A histidine on one helix of the target, an ABM domain-containing protein from Alphaproteobacteria, sits at the heart of the site where this nanobody is modelled to bind. Every structure and every effect on binding here comes from computational prediction, and none is measured.

Target sequence: MSRKPVVRMAELEIDPDTLETYRALLTEEIEASLALEDGVLSLSAVSIRDNPNRIRILEVYADQEAYEAHLRTPHFLKYKNQTAHMVTSLTLIEVDPIAMRAKP

Starting nanobody: QLQLVESGGGLVQAGGSLRLSCTASGRADSMGWFRQGPGKEREFVALINWDDPSTYYADSVKGRFTISRDNAKNTLYLQMNSLKSEDTAVYYCAAWVYDEAWERLTRYWGKGTRVTVSS

Co-folded model of the target and the binder:
């Protein structure tokens, strides 16, 4: 039975006063997610050049169950709870992949 | 658009207590308090989630401040005990609202209420 990946784009605006702390927490969460959860296939975070408080994250999960399990992990909850006050705007967008490739 | 109205600020002596309130015009997914002291940047104080009563505090206020809510009244409280001169600030209510139709979380601010702690 084939799995149906969940792909999401997160668009965040982060309070500039807390940006460095936010980036550290986001990095920690991403590294833990990839290390500990087989169902988290990819998390790629970037900031907009010249507007570093504007963050874009492409998230790829193996299926809906993997995505829902991710939301309950201690490392995700730490990130979410510790950065909640830093977020000035968040948009979550479900997306369909056209092509996603990475070199080994 | 969400409206937030703070009240309860005032003058209090060091060691004293004060309770702030913030009434929201509608439901929020989380609410919190920030403060801005003289010559300082606005800083986080405390946050509470609306549906899950988890609370989070800045280290500088842990053990002295308690955040709470009354969901029936859409009202957020901050109980401030053992006040210090460094707690002098304008205190701002903040709320985060998720709009499922636009899939967007937005932060709203109140106008603030002044707290002065005299030594």
């Amino acid at each position: 039975m084939s799995r149906k990946p969940v792909v999401r784009m997160a668009e965040l605006e982060i309070d500039p006063d807390t940006l460095e702390t936010y980036r550290a927490l986001l990095t920690e969460e991403i590294e833990a997610s990839l290390a500990l959860e087989d169902g988290v296939l990819s998390l790629s975070a970037v900031s907009i050049r010249d507007n570093p408080n504007r963050i874009r994250i492409l998230e790829v999960y193996a299926d809906q169950e993997a995505y829902e399990a991710h939301l309950r992990t201690p490392h995700f909850l730490k990130y979410k709870n510790q950065t909640a006050h830093m977020v000035t705007s968040l948009t979550l967008i479900e997306v369909d992949p056209i092509a996603m490739r990475a070199k080994p | 658009q969400l409206q937030l109205v703070e009240s309860g600020g005032g003058l209090v002596q060091a060691g004293g207590s004060l309770r702030l309130s913030c009434t929201a015009s509608g439901r929020a997914d989380s609410m919190g308090w920030f403060r801005q002291g003289p010559g300082k940047e606005r800083e986080f104080v405390a946050l509470i989630n609306w549906d899950d009563p988890s609370t989070y505090y800045a280290d500088s206020v842990k053990g002295r401040f308690t955040i709470s809510r009354d969901n029936a009244k859409n009202t957020l409280y901050l109980q401030m005990n053992s006040l210090k001169s460094e707690d002098t600030a304008v205190y701002y209510c903040a709320a985060w609202v998720y709009d499922e139709a636009w899939e967007r979380l937005t932060r709203y601010w109140g106008k603030g209420t002044r707290v002065t702690v005299s030594s």

Numbering is sequential along each chain, with no antibody scheme. Binder residues F34, F44, L47 and W96 gather around the histidine, target H85, while the binder's third hypervariable loop (CDR3) runs beside the target strand from T88 to T91. Each mutant is compared with the reference, the best design so far, which is initially the starting nanobody.

Q: Binder R104, in CDR3, only grazes target S89, L90 and T91. Is R104Y bad news for binding?

A: Yes, predicted binding suffers. The mutant has no reliable placement on the target. A rigid, neutral ring may suit this spot less than a flexible, positive chain.

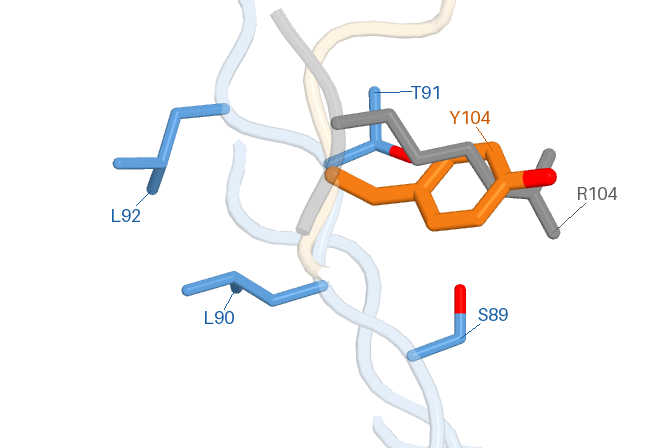
R104Y laid onto the reference pose, with the old side chain gray, the new one orange and target S89 to L92 blue. Each close-up shows one of several predicted models, with close polar atoms joined by dashes; some don't hold up in repeat predictions, and the text doesn't count them.

Q: Binder L105 makes a backbone hydrogen bond with target L90. After L105N, does binding go down?

A: Yes, it is predicted to go down, and the pose becomes uncertain. Asparagine offers the same backbone groups, so the loss probably involves leucine's hydrophobic side chain.

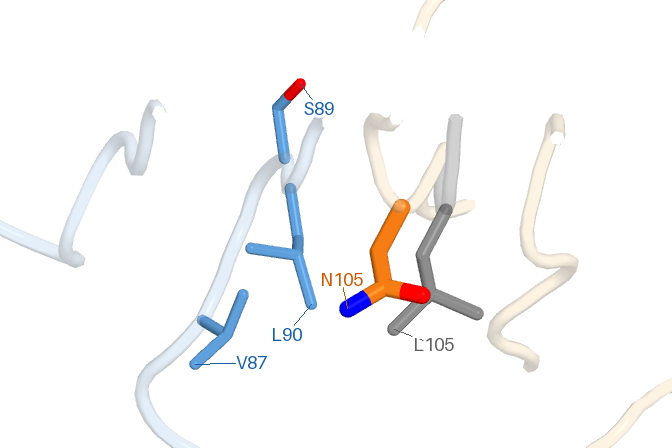
L105N laid onto the reference pose, beside target V87, S89 and L90.

Q: Binder W96 rests against target H85 and hydrogen-bonds to the backbone of V87. Is binding impaired by W96Y?

A: Yes, modelled binding is impaired, with no dependable pose. Tyrosine is aromatic too, but may be unable to cover the histidine and reach that backbone at once.

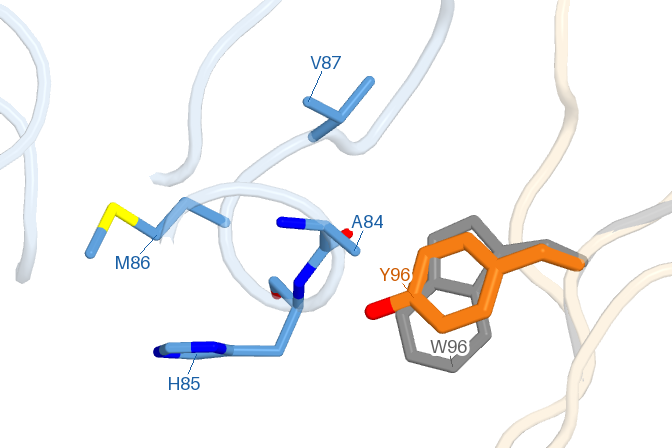
W96Y laid onto the reference pose, with target A84 to V87.

Q: Is R104W, at the binder's light contact with target S89 to T91, likely to make it stickier?

A: No, likely less sticky. No convincing complex emerges. Tryptophan offers more surface, but its bulk and the lost charge may outweigh that.

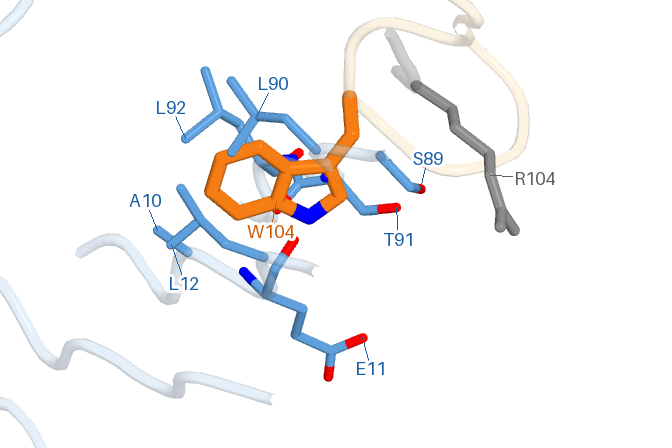
R104W laid onto the reference pose, near target A10 to L12 and S89 to L92.

Q: Binder T106, in CDR3, just brushes target T88. Does T106N spell trouble for binding?

A: No, the prediction is about neutral, and the reference stays. Asparagine lightly touches target T88 and S89, suggesting that another small polar residue fits beside these hydroxyl-bearing neighbours.

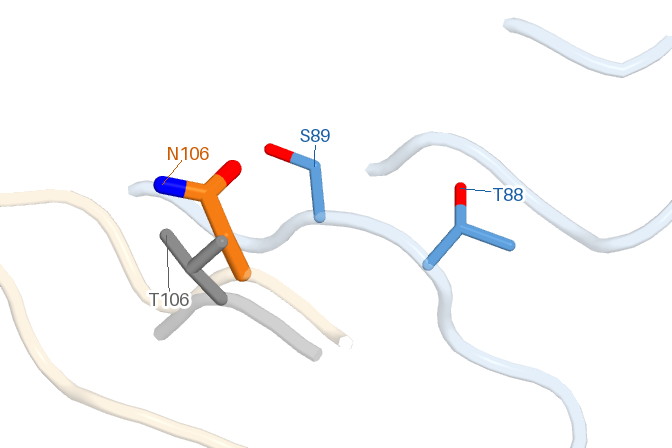
T106N beside target T88 and S89.

Q: Binder R104 skims the target strand. After R104K, does binding drop?

A: No, computed binding stays about level, and arginine is retained. Lysine skims the same target residues, S89, L90 and T91. A long, positive side chain seems to suit the position, although no salt bridge explains why.

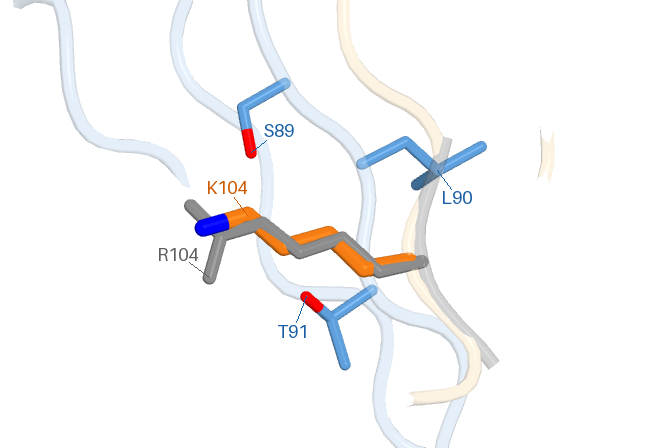
R104K beside target S89, L90 and T91.

Q: Is binding impaired by R104N, which puts a short, neutral binder residue at that same glancing contact?

A: Yes, it is predicted to be impaired, and the placement is unreliable. Polarity alone appears insufficient. Of these replacements, only lysine keeps both length and charge, and only lysine holds level.

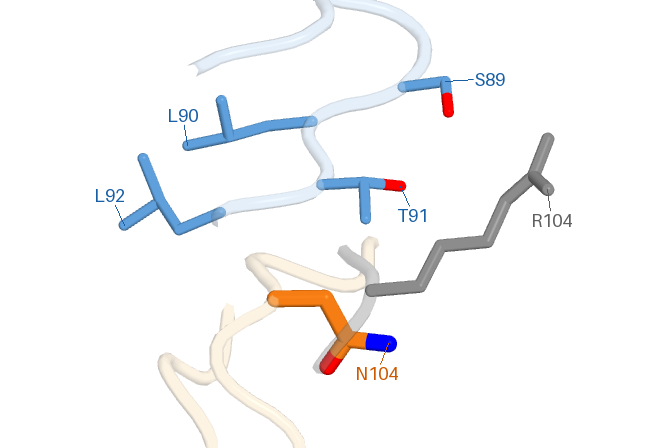
R104N with target S89 to L92.

Q: Binder W96 touches both target H85 and the V87 backbone. Is W96D likely to make the binder stickier?

A: No, likely less sticky, with no trustworthy pose. Aspartate has neither the broad ring nor the side-chain hydrogen-bond donor. Together with the tyrosine result, this suggests that tryptophan's particular shape matters.

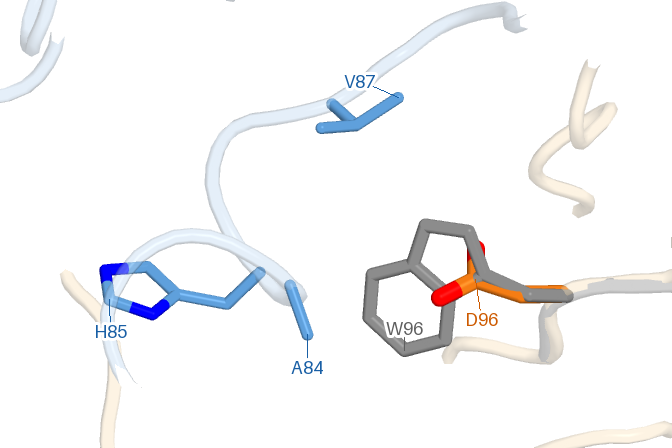
W96D laid onto the reference pose, with target A84, H85 and V87.

Q: Binder L105 pairs its backbone with that of target L90. Is L105R bad news?

A: Yes, expected binding suffers, and the new contacts are uncertain. Both a neutral polar residue and a charged one do worse here, which points to a preference for hydrophobic character beside the target's leucine.

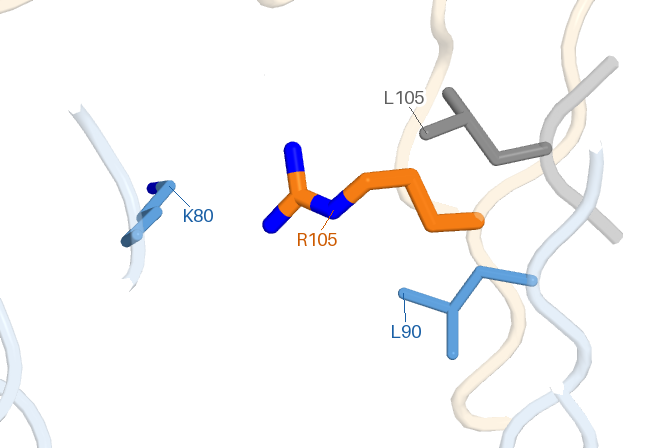
L105R with target K80 and L90.

Q: Binder T106 makes only faint contact with target T88. After T106L, does binding go down?

A: Yes, it goes down in the prediction, which finds no settled pose. Since asparagine is tolerated, leucine's greasiness may be a poor match for this polar stretch of strand.

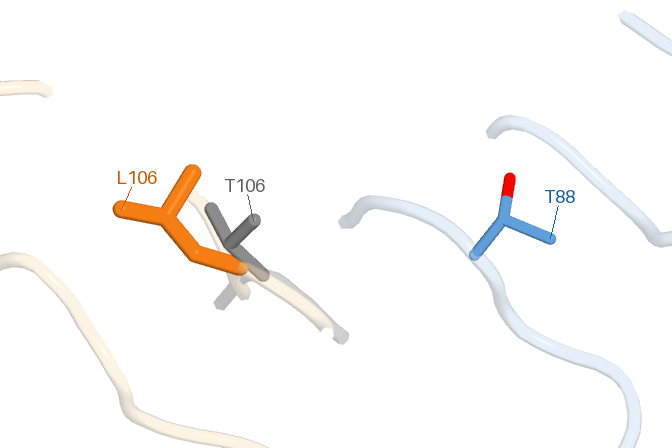
T106L laid onto the reference pose, beside target T88.

Q: Binder L47, in the framework, lies against target A84 and H85. Is binding impaired by L47I?

A: Not at all; predicted binding is greatly enhanced, and this mutant becomes the reference. Isoleucine touches the same residues, so the contacts alone do not explain the gain. Its side chain branches closer to the backbone and may seat the helix more snugly.

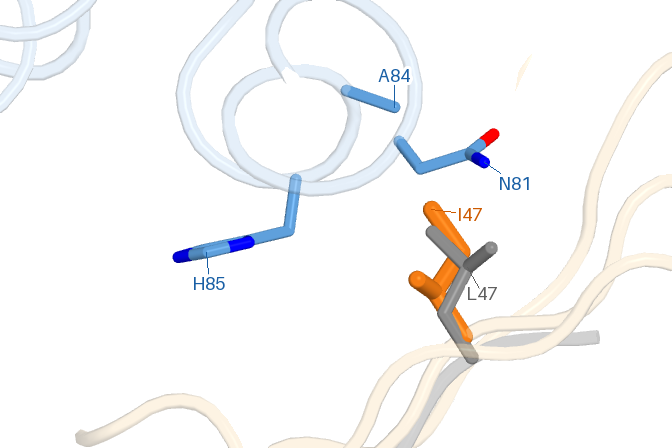
L47I with target N81, A84 and H85.

Q: With I47 in place, binder T106 still only brushes target T88. Is T106L likely to make this version stickier?

A: No, likely far less sticky. The pose again becomes unreliable, so the apparent preference for a small polar residue survives the framework change.

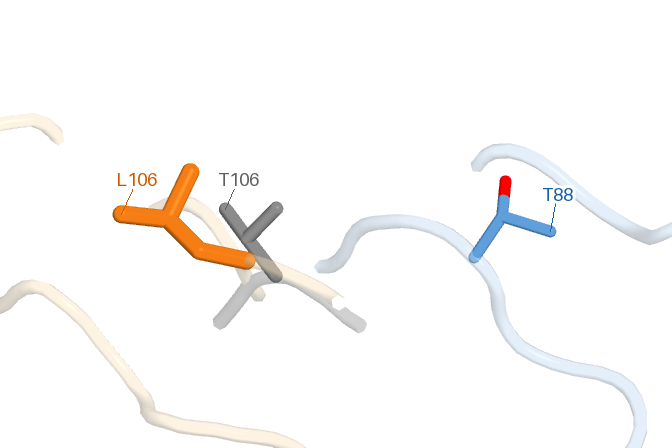
T106L laid onto the pose of the I47 reference, beside target T88.

Q: Binder Y56 now leans on target N81, Q82 and H85 along the helix. Is Y56Q bad news for binding?

A: Yes, modelled binding suffers. Glutamine keeps only the packing against N81, probably because its narrow chain cannot span the helix face as a ring does.

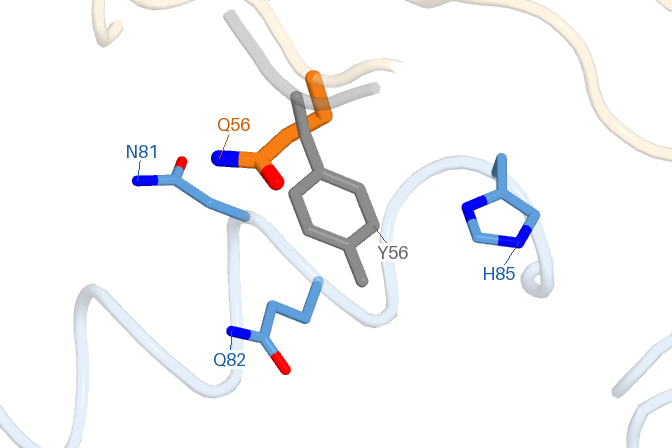
Y56Q with target N81, Q82 and H85.

Q: Binder R107 forms a salt bridge with target D15, hydrogen-bonds to the H85 backbone, and meets T88 through both packing and backbone pairing. After R107W, does binding fall?

A: Yes, predicted binding falls steeply, leaving no credible pose. Tryptophan cannot balance the aspartate's charge, so it probably breaks a link that joins the binder to the target's loop, helix and strand.

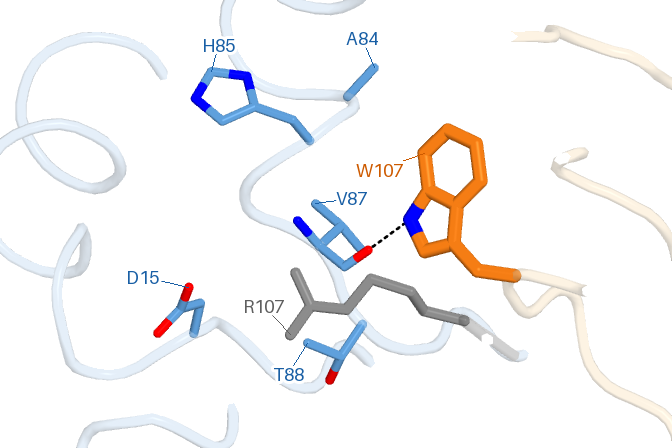
R107W with target D15, A84, H85, V87 and T88.

Q: Binder P53, in the second hypervariable loop, has no lasting contact with the target. Is binding impaired by P53G?

A: Not at all; computed binding is enhanced, and G53 joins I47 in the reference. Glycine makes no steady contact either, so the effect seems indirect. Releasing proline's constraint may let the nearby segment settle against the helix.

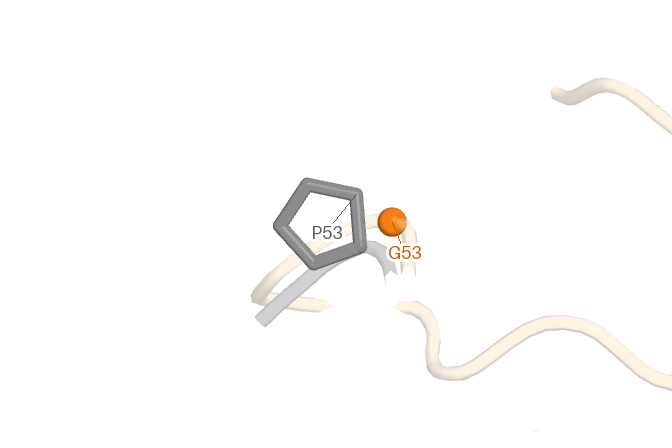
P53G, with no target residue close enough to be drawn.

Q: Binder V97, next to W96, makes no consistent contact with the target. Is V97A likely to make the binder stickier?

A: Yes, likely stickier, and the mutation is kept. Alanine adds no contact that would explain this. A smaller side chain might give W96 or the rest of CDR3 room to adjust.

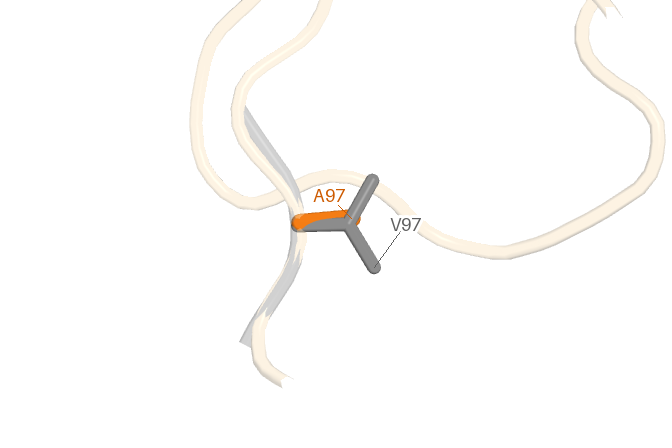
V97A, with no target residue near enough to appear.

The best design overall is L47I+P53G+V97A, which has a confidently modelled interface and far better predicted binding than the start.

Final sequence: QLQLVESGGGLVQAGGSLRLSCTASGRADSMGWFRQGPGKEREFVAIINWDDGSTYYADSVKGRFTISRDNAKNTLYLQMNSLKSEDTAVYYCAAWAYDEAWERLTRYWGKGTRVTVSS

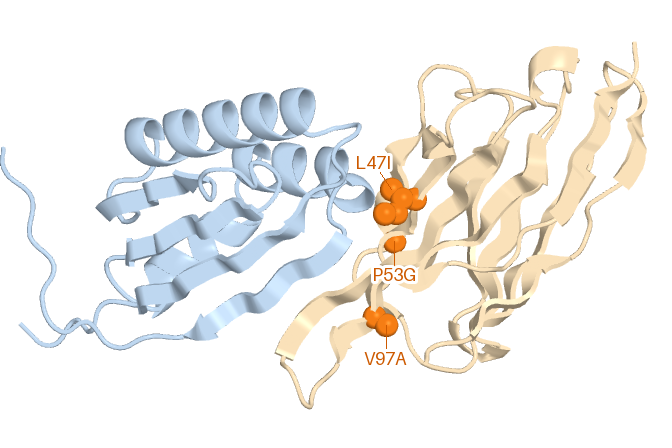
The whole final complex, with the target pale blue, the binder pale orange and the side chains of L47I+P53G+V97A as orange spheres.

Against this target, the predictions favor a binder that surrounds H85 with hydrophobic side chains while pairing with the adjacent strand. Binder F44, I47, Y56 and W96 form that surround, with isoleucine preferred to leucine at 47, tyrosine to glutamine at 56, and tryptophan to tyrosine or aspartate at 96. Along the strand, they favor binder L105 against target L90, and binder R107 pairing with target T88 while reaching D15.

Light contacts have preferences too: a long, positive side chain at binder position 104 and a small polar one at 106. Away from direct contact, glycine at 53 and alanine at 97 are favored. The predictions argue against aromatic or short neutral residues at 104, polar ones at 105, leucine at 106, and trading the arginine at 107 for a bulky neutral ring.